Biochemist: The target is a DUF2267 domain-containing protein from Alphaproteobacteria: MSANGLPVFDKTLQTTHVWLDEIMEEIGPDRHLAWKCLAVVLHGLRDRLQIGLSAHFAAELPLLVRGVYYHDYSPARQPDDCDLEEFLEDVDDRLFNNRPTDPRAATAAVFATLSRHIPPPLIRKVQQALPKRLRTFWLDAADGVEPPPPPRFGRLMRARRPDEARVFW

The starting antibody Fv, numbered sequentially along each chain, is: VH: EVQLEESGPELVKPGASVKISCKASGYTLTRPVMNWLRQKPGQGLEWIGWVNIRSNDANEKFKDKATLTADTSSSIVYMHLSSLTSDDNAVYFCTRGQFGRSFKYWGEGTLLTVSS VL: DILMTQTPLSLPVSLGDQASISCRSSQSLLDILGLNQAEWYLQKPGQSPTLLIYKASNRFSGVPDRFSGSGSGTDFTLKISRVEAEDLGVYYCFQGLRLPLTFGAGTKLEVK

Where do they meet?

Structural biologist: Around the target's acidic helix bearing Asp21, Glu25 and Glu26, the Gly28–Asp30 loop, and the next helix's Arg31 and His32. All structures and outcomes here come from computation, not experiment.

Biochemist: Take heavy-chain G100S + light-chain L99P. The glycine's backbone hydrogen-bonds to target Asp21; the leucine touches target Pro29 and Arg99, and its backbone bonds to Asp30. Is this mutant worse?

Structural biologist: Yes, predicted binding is far worse, with no reliable placement. Proline lacks a backbone NH, which might cost the Asp30 bond, but either change could be responsible.

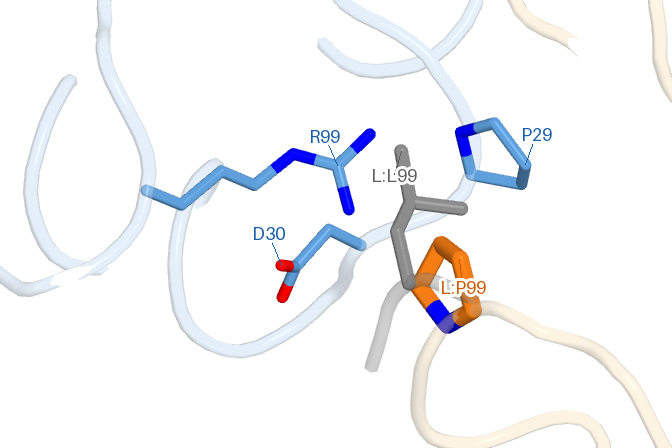
Light-chain L99P, old side chain gray and new orange, with target Pro29, Asp30 and Arg99 in blue. These views use one predicted model apiece and draw its polar contacts as dashes; the text counts only contacts that most of the models share.

Biochemist: Would heavy-chain W50T + R96Y + G100A with light-chain L33I be a gain or a loss?

Structural biologist: Trp50 covers target Ile27–Pro29, Gly100 bonds to target Asp21, Leu33 meets target Leu13, Thr16 and Leu64, and Arg96 has no consistent partner. A large predicted loss. The docking becomes uncertain, possibly because the broad tryptophan ring is gone.

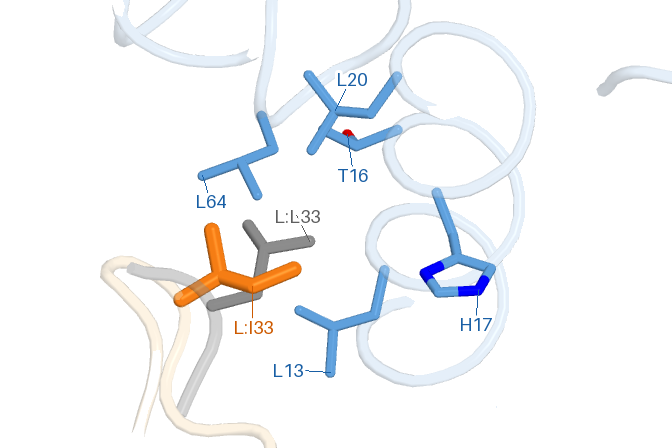
Light-chain L33I, overlaid on the parent's pose, near target Leu13, Thr16 and Leu64.

Biochemist: Heavy-chain Phe99 rests on target Asp21; light-chain Leu97 pairs backbones with target Arg31 and His32. Would F99W + L97I be preferred?

Structural biologist: No, the parent is predicted to bind far better. No convincing complex forms; extra ring bulk or branching near the paired backbone may interfere.

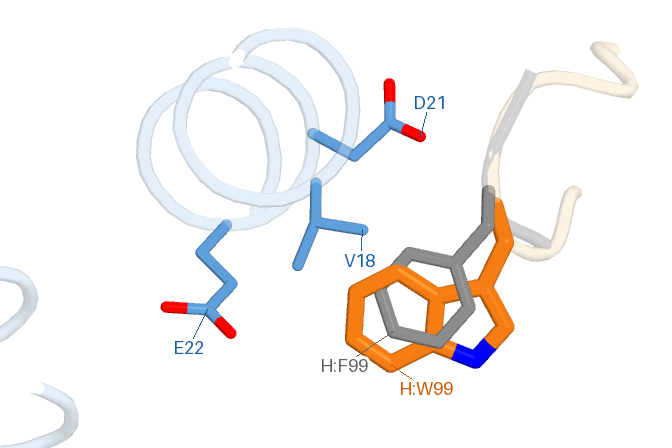
Heavy-chain F99W, overlaid on the parent's pose, near target Val18, Asp21 and Glu22.

Biochemist: Explain what light-chain K55S + R98H does.

Structural biologist: Lys55 hydrogen-bonds to target His17, and Arg98 lies against target His32. The pair impairs predicted binding. The mutant's placement is unsure; perhaps the shorter side chains cannot reach.

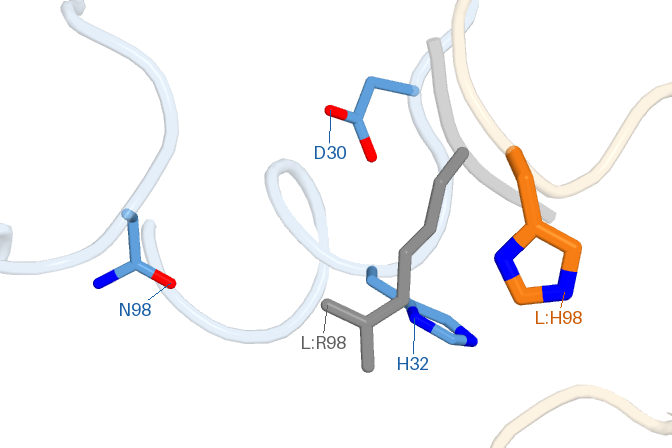
Light-chain R98H beside target Asp30, His32 and Asn98.

Biochemist: How does light-chain I32V + Q37F, in CDR-L1, stack up? Ile32 touches target Trp35, and Gln37 target Arg31.

Structural biologist: Ahead in predicted binding, so it becomes the parent. Val32 keeps target Trp35, while Phe37 meets target His17 and Arg31, although heavy-chain Gly100 loses its bond. A ring may suit those flat side chains, but neither change is tested alone.

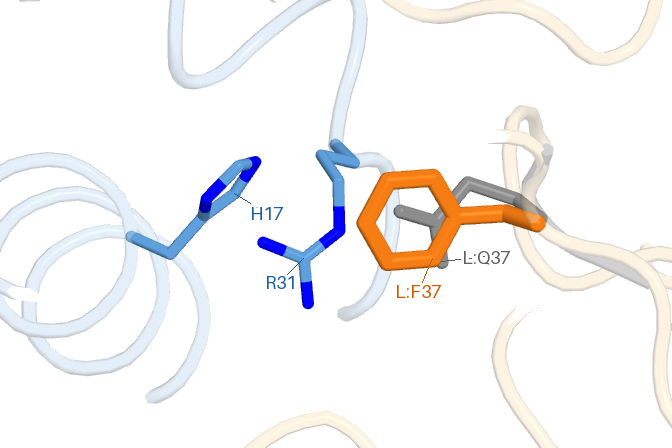
Light-chain Q37F beside target His17 and Arg31.

Biochemist: Is heavy-chain W50N + N52R with light-chain G96L + R98H worse?

Structural biologist: Trp50 covers the target loop, Asn52 bonds to target Glu25's backbone, Gly96 grazes target Pro29 and Arg31, and Arg98 meets target His32. Yes, far worse by prediction, with no dependable docking. Losing the ring while adding bulk nearby probably spoils the fit.

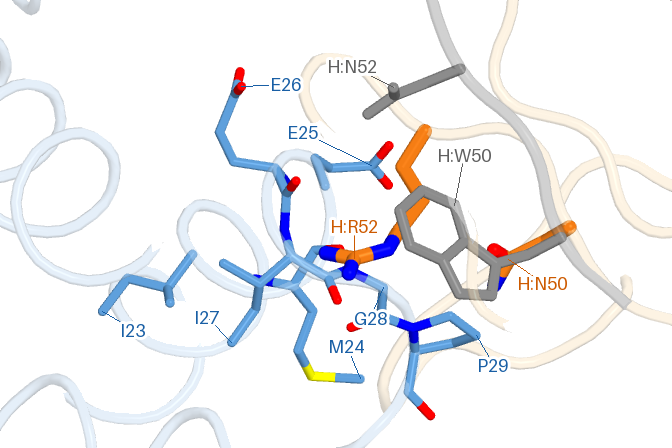
Heavy-chain W50N + N52R, overlaid on the parent's pose, along target Ile23–Pro29.

Biochemist: Heavy-chain W50M + G100P replaces that ring and a glycine now just brushing target Asp21 and Arg31. Gain or loss?

Structural biologist: A large computed loss, leaving the contacts unresolved. Methionine may be a poor substitute for a flat surface, and proline may distort CDR-H3.

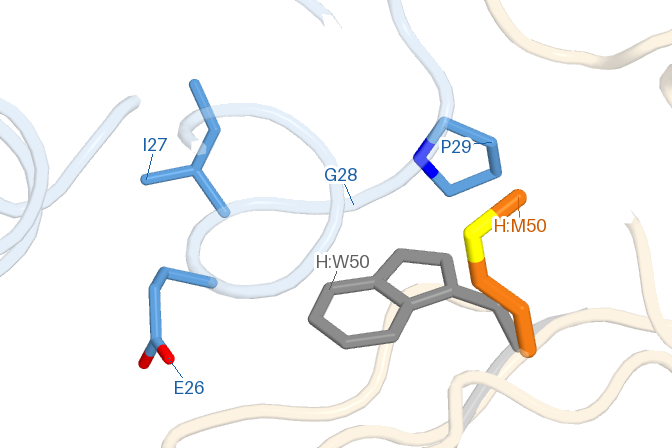
Heavy-chain W50M, overlaid on the parent's pose, along target Glu26–Pro29.

Biochemist: Would heavy-chain G100R + light-chain L99A be preferred? That is the same glycine, plus the leucine on target Pro29, Asp30 and Arg99.

Structural biologist: No, the prediction strongly favors the parent. The mutant finds no clear position; arginine may be crowded, or alanine may leave a gap.

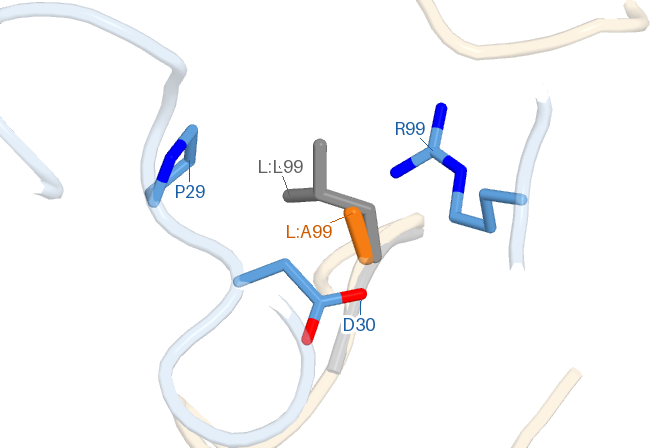
Light-chain L99A beside target Pro29, Asp30 and Arg99.

Biochemist: What does heavy-chain V33L + S55N do? Val33 touches target Glu25 and bonds to it through its own backbone; Ser55 has no regular contact.

Structural biologist: It enhances predicted binding, and both changes carry forward. Leu33 stays against target Glu25 without the bond, Asn55 skims target Glu26 and Ala105, and heavy-chain Arg31 nears the like-charged target Arg116. These contacts don't explain the gain.

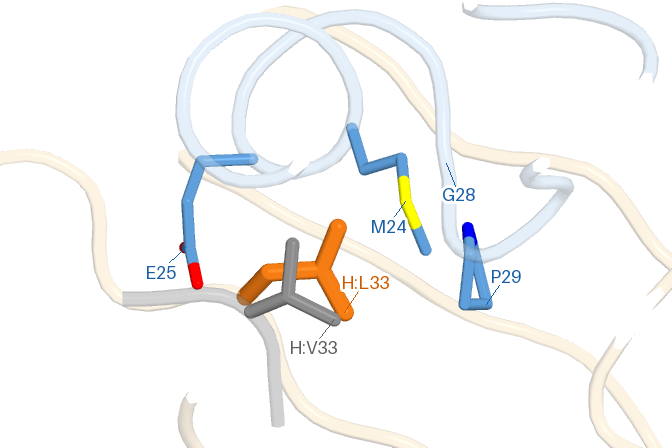
Heavy-chain V33L beside target Met24, Glu25, Gly28 and Pro29.

Biochemist: How does heavy-chain L33K + light-chain F37L compare? The old residues sit on target Glu25 and Arg31, respectively.

Structural biologist: Far behind in modelled binding, with no trustworthy pose. Despite the nearby acid, lysine may be costly to bury; losing the ring could also matter.

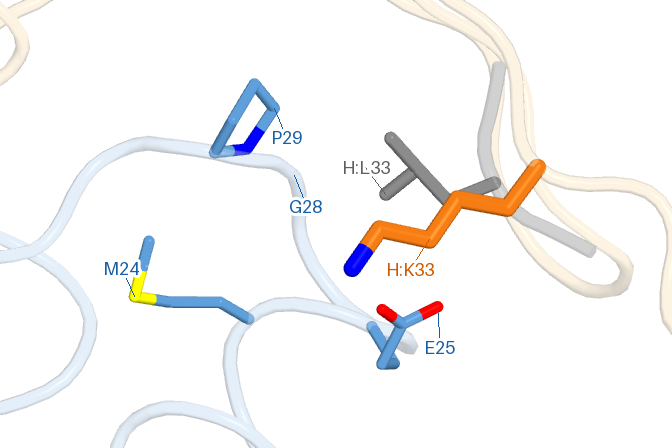
Heavy-chain L33K, overlaid on the parent's pose, near target Met24, Glu25 and Pro29.

Biochemist: Is heavy-chain P32R + light-chain F60L worse? Neither old residue consistently touches the target.

Structural biologist: No, it is predicted to be equivalent, so the parent stays. Arg32 forms a salt bridge with target Glu25, and hydrogen bonds appear elsewhere. However, heavy-chain Arg96 loses a bridge it had by now made to that glutamate, so the effects may cancel.

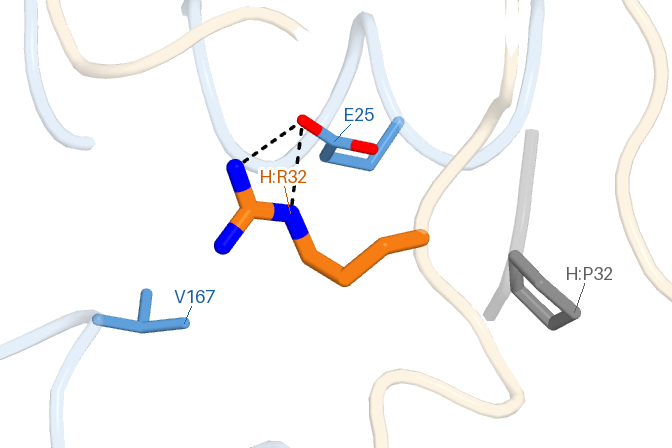
Heavy-chain P32R beside target Glu25 and Val167.

Biochemist: Would heavy-chain N35G + light-chain D31F be a gain or a loss? Asn35 grazes target Pro29; Asp31 now hydrogen-bonds to target His17.

Structural biologist: A large predicted loss, without a settled arrangement. Phenylalanine cannot supply that side-chain bond, and glycine might loosen the support beneath the target loop.

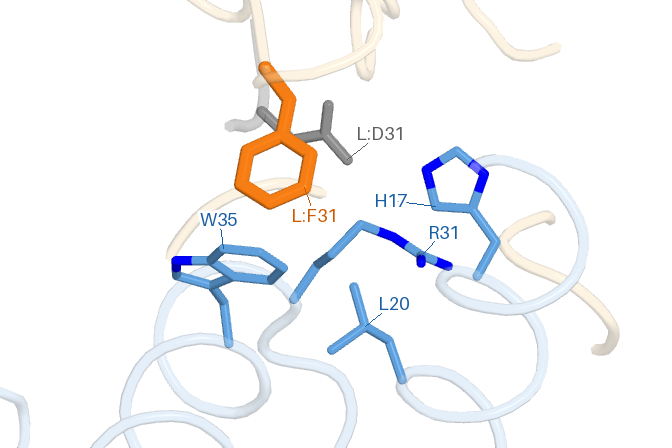
Light-chain D31F, overlaid on the parent's pose, near target His17, Arg31 and Trp35.

Biochemist: Would heavy-chain P32R + Q98E with light-chain R98Q + L99T be preferred?

Structural biologist: Heavy-chain Pro32 and Gln98 lack stable contacts. Light-chain Arg98 touches and bonds to target His32, and Leu99 meets target Pro29, Asp30 and Arg99. Yes, it is predicted to bind better and becomes the parent.

Light-chain Thr99 hydrogen-bonds to target Asp30 and Arg99 through both side chain and backbone, and light-chain Gln98 keeps the His32 bond. Heavy-chain Arg32 bridges to target Glu25, while heavy-chain Arg54 and Arg96 lose their bridges and Glu98 finds no partner. Threonine's hydroxyl plausibly suits its charged neighbors, though the credit belongs to the set.

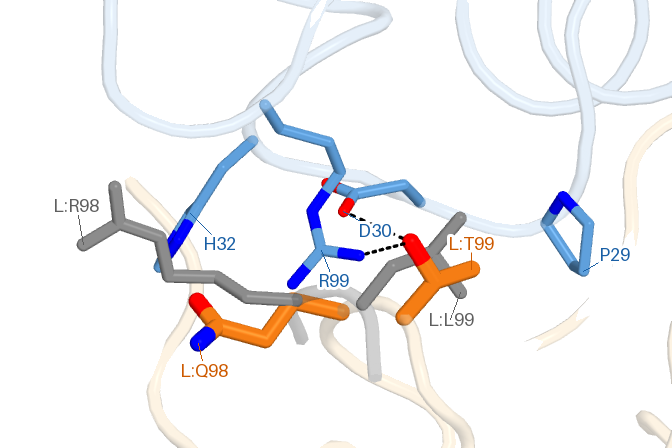
Light-chain L99T + R98Q beside target Pro29, Asp30, His32 and Arg99.

Biochemist: Explain what heavy-chain T30D + F99G does. Thr30 has no lasting contact; Phe99 spans target Asp21, Glu22 and Glu25.

Structural biologist: It leaves predicted binding about unchanged and is not kept. Asp30 stays unengaged, and Gly99 only brushes target Asp21. Perhaps a hydrophobic ring gains little from that acidic surface.

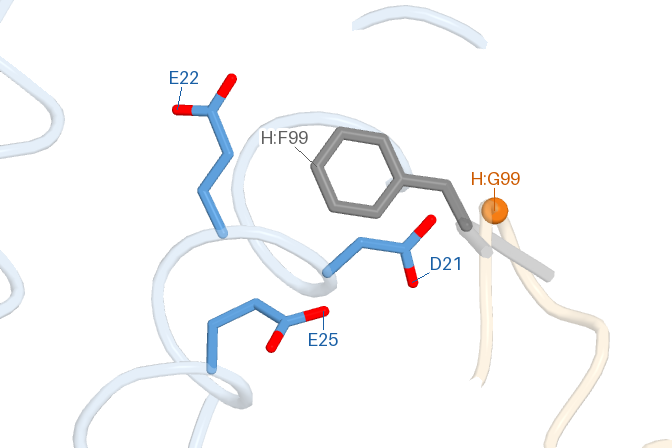
Heavy-chain F99G beside target Asp21, Glu22 and Glu25.

Biochemist: How does heavy-chain R31H + light-chain L35Y stack up?

Structural biologist: Arg31 bridges to target Glu26, touches Val145 and bonds to the Ala141 and Asp143 backbones, but lies near target Arg116. Leu35 touches target Met1 and His17. Roughly level in the prediction, so the parent stays. His31 scarcely reaches target Glu26, and Tyr35 meets target Leu13 and His17. Heavy-chain Arg54 takes over the bridge, which may compensate, as may reduced repulsion.

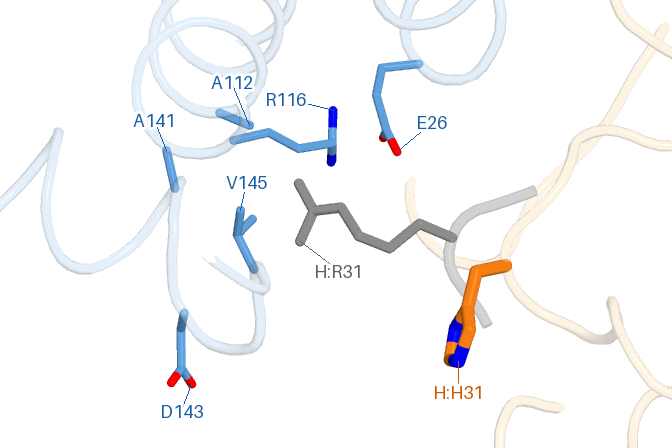
Heavy-chain R31H beside target Glu26, Arg116, Ala141 and Asp143.

Biochemist: Is heavy-chain R54Y + N55R with light-chain V32L + L101G worse?

Structural biologist: Arg54 and Asn55 bond to the backbones of target Asp140 and Glu26, respectively; Val32 rests on target Trp35, and Leu101 on target Pro29. Yes, predicted binding is far worse. No credible pose emerges; lost bonds or a cavity beside Pro29 could be why.

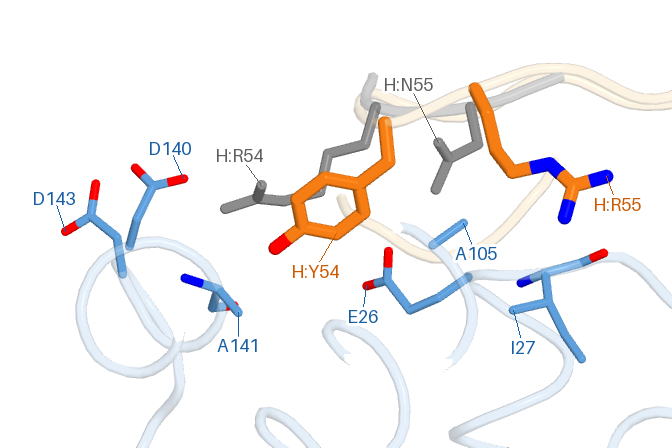
Heavy-chain R54Y + N55R, overlaid on the parent's pose, near target Glu26, Ala105 and Asp140.

Biochemist: Which design comes out best?

Structural biologist: The one carrying heavy-chain P32R + V33L + S55N + Q98E and light-chain I32V + Q37F + R98Q + L99T. Its interface is confidently modelled, and its predicted binding is far better than the start's: VH: EVQLEESGPELVKPGASVKISCKASGYTLTRRLMNWLRQKPGQGLEWIGWVNIRNNDANEKFKDKATLTADTSSSIVYMHLSSLTSDDNAVYFCTRGEFGRSFKYWGEGTLLTVSS VL: DILMTQTPLSLPVSLGDQASISCRSSQSLLDVLGLNFAEWYLQKPGQSPTLLIYKASNRFSGVPDRFSGSGSGTDFTLKISRVEAEDLGVYYCFQGLQTPLTFGAGTKLEVK

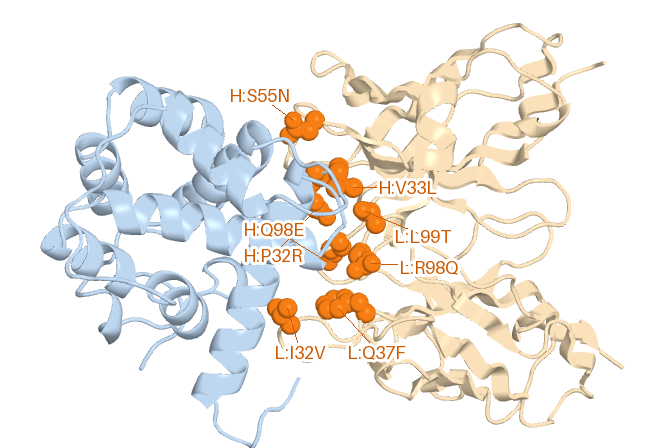
The final complex, target pale blue and binder pale orange, with changed side chains as orange spheres.

Biochemist: So what does this target want?

Structural biologist: The predictions favor a hydrophobic cradle for target Pro29, made of heavy-chain Trp47 and Trp50 and light-chain Leu101. Beside it, small, polar light-chain Thr99 bonds to target Asp30 and Arg99, while light-chain Leu97 pairs backbones with target Arg31.

On the target's helices, they favor nonpolar light-chain Val32 and Leu33 against Trp35, aromatic light-chain Phe37 against Arg31, and polar light-chain Asp31 at His17. Target Glu25 takes a positive charge, packing and a hydrogen bond from heavy-chain Arg32, Leu33 and Asn52, though an added salt bridge may merely displace another.

Heavy-chain Arg31 and Phe99 appear to tolerate smaller residues. The predictions argue against replacing heavy-chain Trp50 or Gly100, putting lysine at heavy-chain 33, or using proline or alanine at light-chain 99, with the caution that each warning comes from mutants carrying several changes.